Biochemist: What surface does the binder cover on this GAF domain-containing protein from a Gemmatimonadaceae bacterium?

The target, possibly one domain of the protein: MARPLLSFLRDDRGQDPEELVPTPQSMPIASANAARVGADSILAVRNAFEAQLRCGGLAAALAMLNERTRFRFTGLYRVAPPQLLNIALYDRENPTLSIAGAVCALTDTYCSIVYERGRAFRVSDAPAEVRLYAHPARDSVQSYAGVPVRLPGGNVLGTLCHFDGRPRIMPASELSVLREVAPFLVSWLRADD

The starting 63-residue minibinder: MREEFKKLREKMKKMSPEEQRKFAIELAKKVDSIRLSVAEIIMLLGLSADIAEVFVEAVKKRR

Predicted complex (target, then binder):
């Protein structure tokens, strides 16, 4: 009987690994103005993303998200266990390449963590992350930030993610951008028919 | 696995375009056993856009 790949991410106390999220209780209150400015900026990005998606389509919208970061890839994936299906990928080193329709094992990817937890997942330096020791992607995908794309009822249809073969910092504000725009992408995951 | 791909990347640099296309097609036959996504393989081998397209099409034809 095979153990789930993600079982090593839990401590012995049965808690989810909240350690991947900074401990903000030590943060000063003086950050309140920065948080408000960040929220206004996210709404502007949301509106720009929606317009780009409408006018330029999915590929252009993913490129727009990617260009905000230094990550090599930005992708939209449908989760159909045990498989992960690429719907679109932006590769900044090959901007015109499409891998749409490519399939891999869900458990070979960090998208499995997003899917199983139903929550965002990020890692800036996977080789340095002890809790990812046995994960198949650890040596090749060294940085990742992904969010679930879900129906209003909570079912996770897929993932929207940035990833790279090198360590990369993913600011909390950019993770929030992914969360904010993900609902616009539901229709691309439901267009199977 | 990463060290194996570094060696393959260096070997591919010495190949002609025709040889690289043939290699990409053969690699696609093994994709399920490699336990890497298409994006990871493109990245680790440094595939040019032309060769990456050959690889992706070959992976899709296996289905």
């Amino acid at each position: 009987m095979a153990r789930p790949l993600l079982s090593f991410l839990r401590d012995d106390r049965g808690q989810d690994p909240e350690e991947l999220v900074p401990t903000p209780q030590s943060m000063p209150i003086a950050s309140a103005n920065a948080a408000r400015v960040g929220a206004d900026s996210i709404l502007a990005v949301r509106n720009a993303f929606e317009a780009q998606l409408r006018c330029g389509g999915l590929a252009a919208a993913l490129a727009m998200l990617n260009e905000r970061t230094r990550f090599r890839f930005t992708g939209l994936y449908r989760v159909a266990p045990p498989q992960l299906l690429n719907i679109a990928l932006y590769d900044r080193e090959n901007p015109t390449l499409s891998i749409a329709g490519a399939v891999c094992a869900l458990t070979d990817t960090y998208c499995s963590i997003v899917y199983e937890r139903g929550r965002a997942f990020r890692v800036s330096d996977a080789p340095a992350e002890v809790r990812l020791y046995a994960h198949p992607a650890r040596d090749s995908v060294q940085s990742y930030a992904g969010v679930p794309v879900r129906l209003p009822g909570g079912n996770v249809l897929g993932t929207l993610c940035h990833f790279d073969g090198r360590p990369r910092i993913m600011p909390a504000s950019e993770l929030s951008v992914l969360r904010e725009v993900a609902p616009f992408l539901v229709s691309w995951l439901r267009a199977d028919d | 696995m990463r060290e194996e791909f570094k060696k393959l990347r260096e070997k591919m640099k010495k190949m002609s375009p025709e040889e690289q296309r043939k290699f990409a097609i053969e690699l696609a036959k093994k994709v399920d056993s490699i336990r890497l996504s298409v994006a990871e393989i493109i990245m680790l081998l440094g595939l040019s856009a032309d060769i990456a397209e050959v690889f992706v099409e070959a992976v899709k034809k296996r289905r």

Structural biologist: It covers strands bearing F73 and F163, a stretch from L97 to C104, and helical residues D108 and S140. All structures and binding effects here are predicted, not measured.

Biochemist: Take V56->N with K60->R, in binder helix 4. V56 rests on the target's I99, and K60 hydrogen-bonds to the A100 backbone.

Structural biologist: The mutant ranks far worse. Neither new residue keeps a steady contact, the binder shifts, and its A39 and L44 leave the target's F73 and S140. Polar asparagine may suit I99 poorly, though either mutation could be responsible.

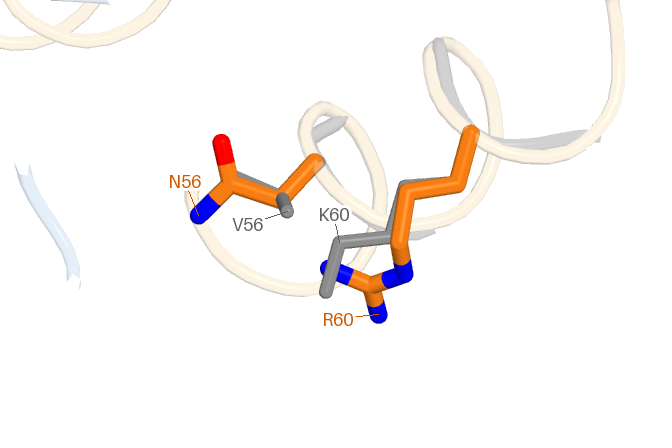
V56->N and K60->R, old binder overlaid on the new pose, with old side chains gray, new ones orange and no target residue (blue elsewhere) near enough to draw. Each close-up shows one of several predicted models, with close polar atoms joined by dashes; the discussion ignores those that don't recur across predictions.

Biochemist: And K11->E with R63->Q? K11, in helix 1, has no steady target contact; the terminal R63 lies against the target's V103.

Structural biologist: That pair is superior by the score and becomes the parent. E11 makes no steady contact either, while Q63 stays against V103 and hydrogen-bonds to its backbone. That bond may help, but the mutations' effects cannot be separated.

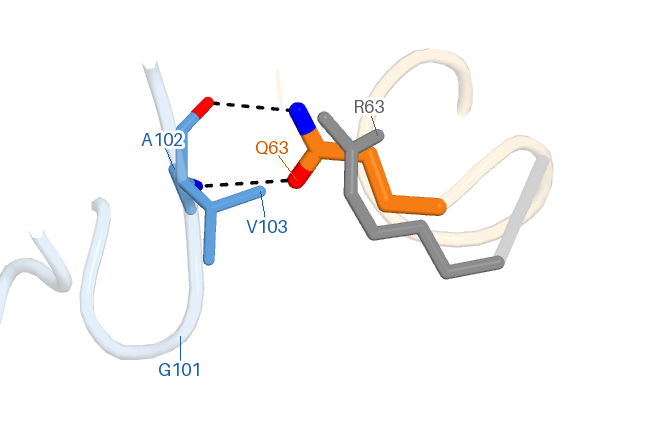
R63->Q beside target G101, A102 and V103.

Biochemist: What about F23->K, in helix 2, where the phenylalanine has no lasting hold on the target?

Structural biologist: It is predicted to be neutral, so the parent stays. Lysine also remains off the interface, which probably explains the indifference.

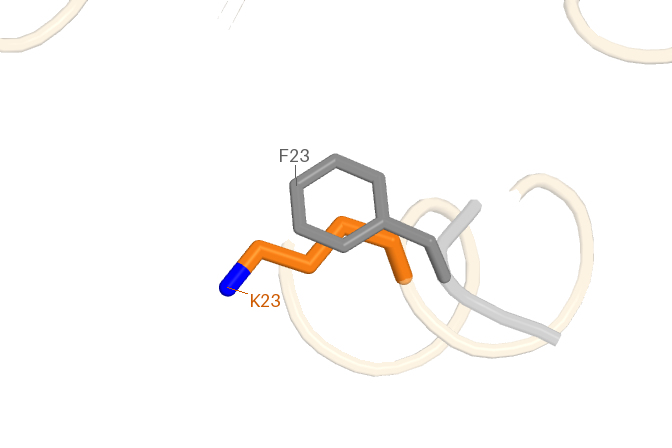
F23->K, with no target residue close enough to draw.

Biochemist: Next, M43->R with L47->I. M43, in helix 3, sits against the target's R72, F73 and G165; L47, in a loop, grazes N94.

Structural biologist: A large predicted loss, with no reliable placement of the binder. Arginine would put positive charge beside R72, a plausible cause, although L47->I may contribute.

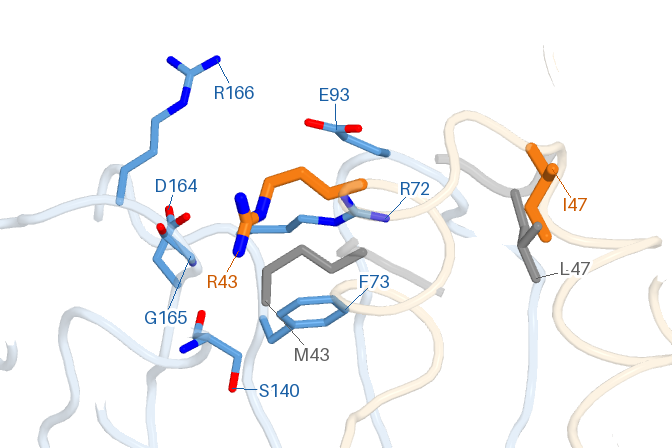
M43->R and L47->I, overlaid on the parent's pose, near target R72, F73 and G165.

Biochemist: Suppose M43->N comes with A39->F, replacing the helix 3 alanine that meets the target's F73 and F163?

Structural biologist: Expect a much weaker binder; its position becomes uncertain. Phenylalanine may crowd the target's rings, or asparagine may cover F73 less well than methionine.

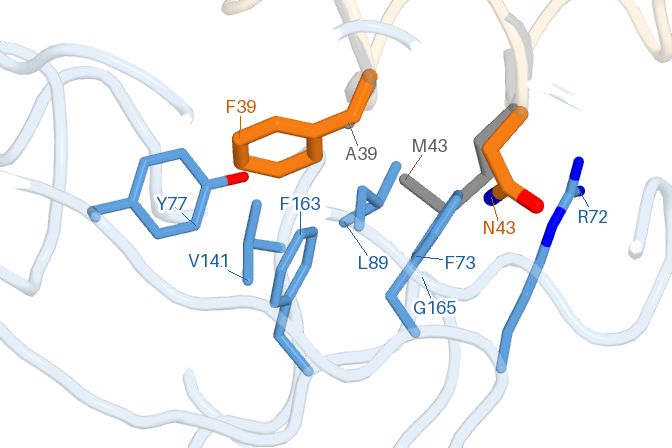
A39->F and M43->N, overlaid on the parent's pose, near target R72, F73 and F163.

Biochemist: How does E40->V fare? This helix 3 glutamate hydrogen-bonds to the target's S140 and leans on S140 and V141.

Structural biologist: It is predicted to be strongly deleterious, and no convincing complex emerges. Valine is shorter and cannot accept that hydrogen bond, which likely matters.

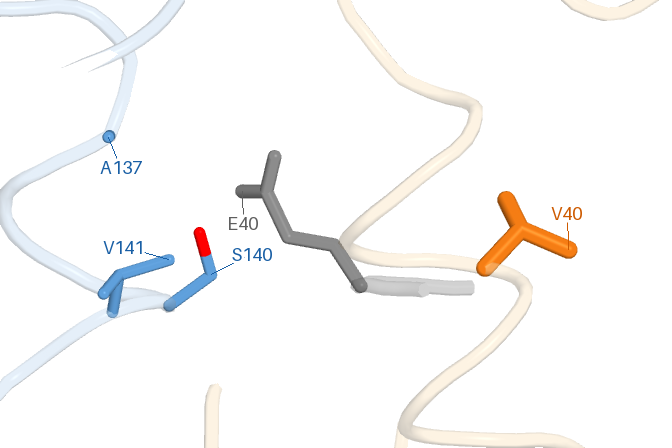
E40->V, overlaid on the parent's pose, near target A137, S140 and V141.

Biochemist: Consider S37->Y with M43->W. S37, in a loop, touches the target's C104, and M43 covers R72, F73 and G165.

Structural biologist: This mutant is far inferior by the score and has no dependable pose. Both replacements are bulky, so either might prevent a close fit.

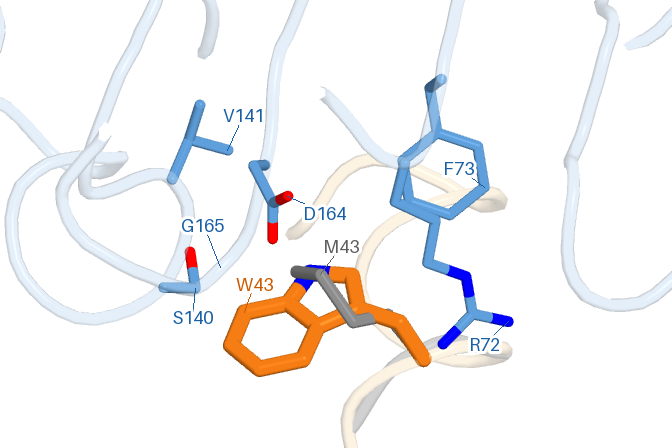
M43->W, overlaid on the parent's pose, near target R72, F73 and G165.

Biochemist: And A39->M with A49->G? A39 faces the target's F73 and F163; the backbone of A49, in helix 4, hydrogen-bonds to N94.

Structural biologist: It ranks much worse, although both positions keep those contacts. Elsewhere, the binder's M43 trades R72 for S140, V56 gains L97, and Q63 loses V103. Methionine's bulk may disturb the fit, or glycine may loosen the helix.

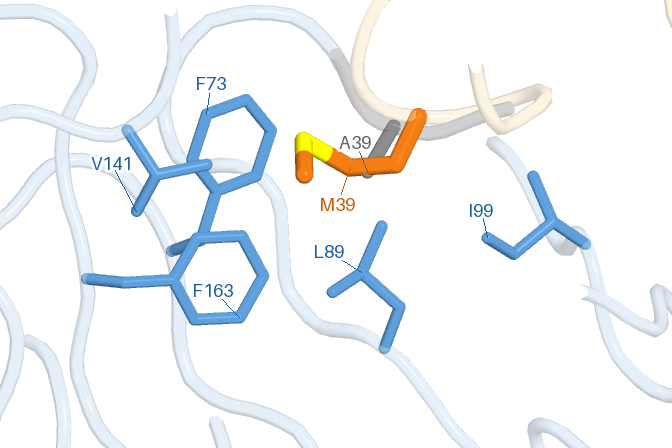
A39->M near target F73, L89 and F163.

Biochemist: What of I42->A, in helix 3? I42 only brushes the target's R72, D91, N94, L97 and I99.

Structural biologist: The predicted loss is large, and the binder finds no trustworthy placement. Such light contacts hardly explain it; perhaps isoleucine fills space between them or supports the binder's fold.

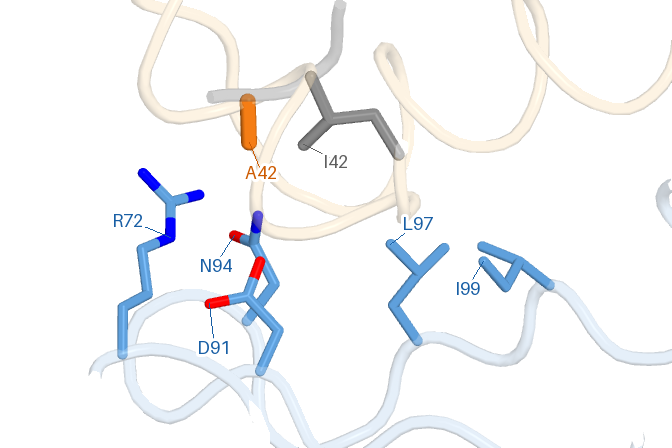
I42->A, overlaid on the parent's pose, amid target R72, D91, N94, L97 and I99.

Biochemist: Now L36->E with K60->S. L36, in a loop, skims the target's S140, and K60 bonds to the A100 backbone.

Structural biologist: Binding is expected to be far weaker, with the pose unresolved. Serine may be too short to reach the target, or a charge at 36 may be unwelcome.

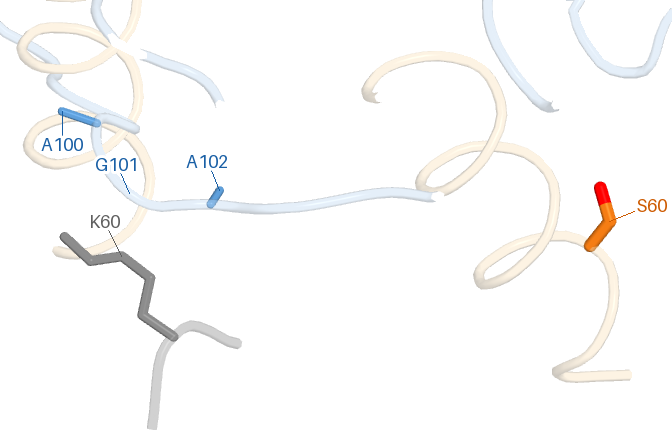
K60->S, overlaid on the parent's pose, near target A100, G101 and A102.

Biochemist: What does E40->F do, in place of the glutamate's hydrogen bond to S140 and contact with V141?

Structural biologist: It ranks far worse, again without a credible pose. Since small and large nonpolar residues both fare badly, the site probably wants a flexible, polar side chain.

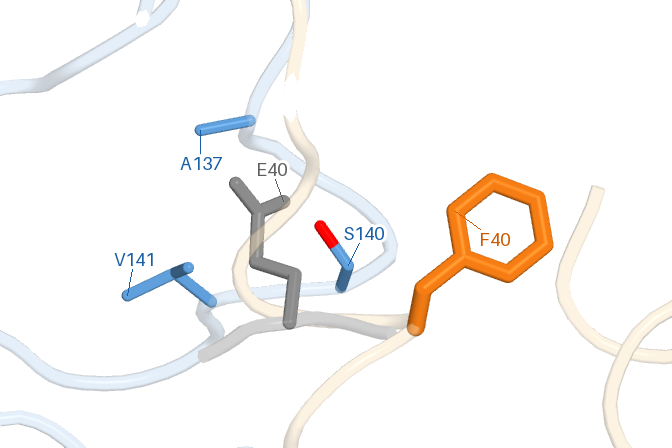
E40->F, overlaid on the parent's pose, near target A137, S140 and V141.

Biochemist: And E53->D, in helix 4, where glutamate lies along the target's L97?

Structural biologist: The ranking is essentially unchanged, and the parent stays. The shorter aspartate only grazes L97, suggesting that this contact adds little.

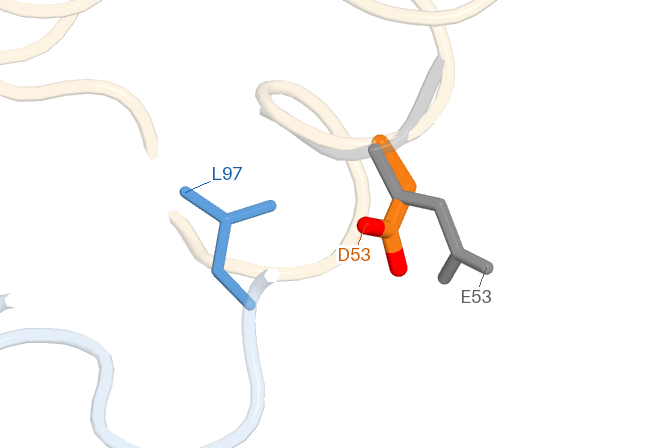
E53->D beside target L97.

Biochemist: How about K60->I alone, at the lysine bonded to the target's A100 backbone?

Structural biologist: A predicted gain, and this mutant becomes the parent. Isoleucine gives up the hydrogen bond and settles against G101. Glycine leaves its backbone accessible, and a compact nonpolar group may cover it well. The bond looks dispensable, so its loss alone is unlikely to explain the arginine and serine mutants.

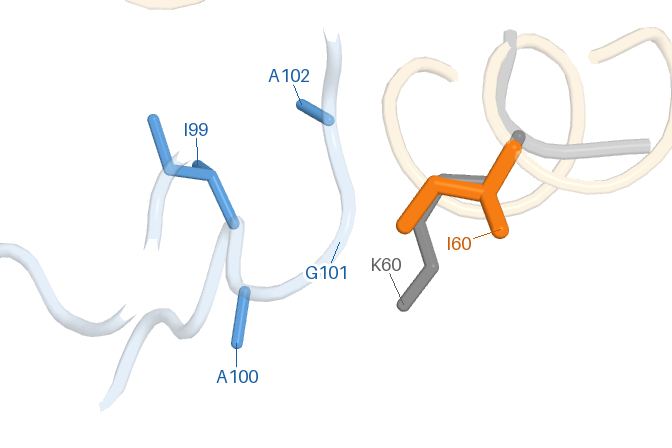
K60->I near target I99, A100, G101 and A102.

Biochemist: What happens with A52->L, at the helix 4 alanine touching the target's L97?

Structural biologist: It is inferior by the score. Leucine reaches N94 as well as L97, but the binder's A49 loses its bond to N94, A39 leaves F73, and M43 leaves R72. The extra bulk probably wedges the surfaces apart.

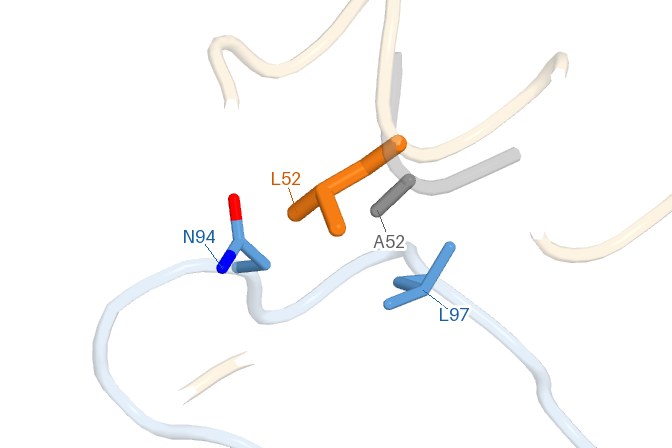
A52->L beside target N94 and L97.

Biochemist: And E53->Q, at the glutamate resting on L97?

Structural biologist: That is predicted to be neutral and is not kept. Glutamine preserves the L97 contact, so the charge seems unimportant.

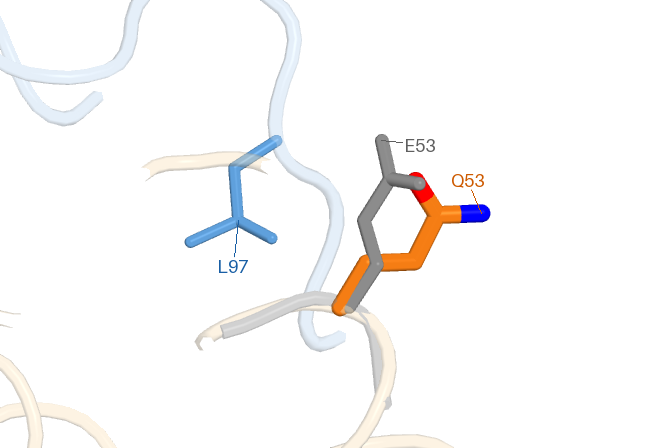
E53->Q beside target L97, with the old binder overlaid on the new pose.

Biochemist: What about M43->I, at the methionine spanning the target's R72, F73 and G165?

Structural biologist: It is expected to be a weaker binder. Isoleucine keeps F73 and G165 but misses R72, and the binder's A39 loses F73. Methionine's long, unbranched chain apparently fits best, consistent with the paired mutants here.

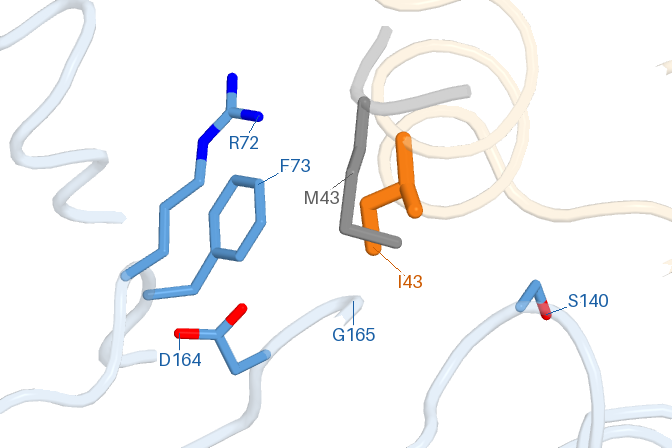
M43->I near target R72, F73 and G165.

Biochemist: Then E40->R with I42->V? E40 engages the target's S140 and V141, while I42 lightly touches the patch around N94, L97 and I99.

Structural biologist: The pair is predicted to be highly deleterious, and the binder shifts. R40 retains the S140 bond and V141 contact, reaches A137 and bonds to the D108 backbone; V42 no longer grazes L97 or I99. Bonding to S140 is therefore not enough, though either mutation could cause the loss.

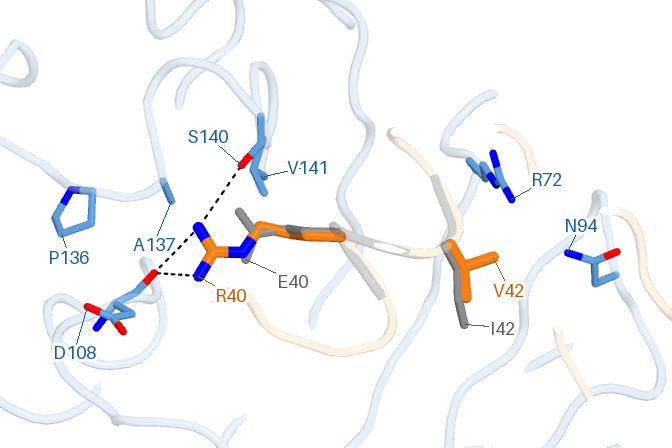
E40->R and I42->V near target R72, N94, D108, A137, S140 and V141.

Biochemist: Which design is best overall?

Structural biologist: The one carrying K11->E, R63->Q and K60->I. It ranks better than the start, and its interface is predicted with confidence.

Its sequence: MREEFKKLREEMKKMSPEEQRKFAIELAKKVDSIRLSVAEIIMLLGLSADIAEVFVEAVIKRQ

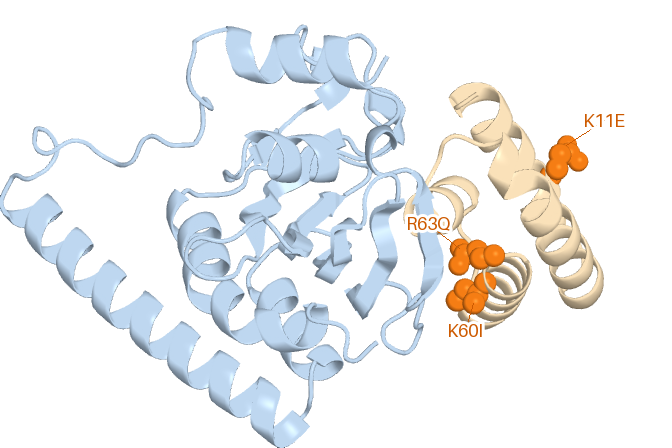
The final complex, with the target pale blue, the binder pale orange and side chains that differ from the start as orange spheres.

Biochemist: So what does this target want from a binder?

Structural biologist: The predictions favor a close fit along helix 3: glutamate at 40 for the target's S140, methionine at 43 over R72 and F73, and isoleucine at 42. Small A39 against F73 and F163 also looks preferable, though that evidence comes from paired mutations. The binder's R35 salt bridge to D108 and V38 contact with I99 and A102 are present but untested.

Along helix 4 and the tail, they favor alanine at 52 against L97, isoleucine at 60 against G101 and, less certainly, valine at 56 against I99 and glutamine at 63 bonding to the target backbone. Positions 23 and 53 tolerate the changes tried. The predictions argue against nonpolar residues at 40, trimming 42, branching at 43, and added bulk at 52 or, probably, 39.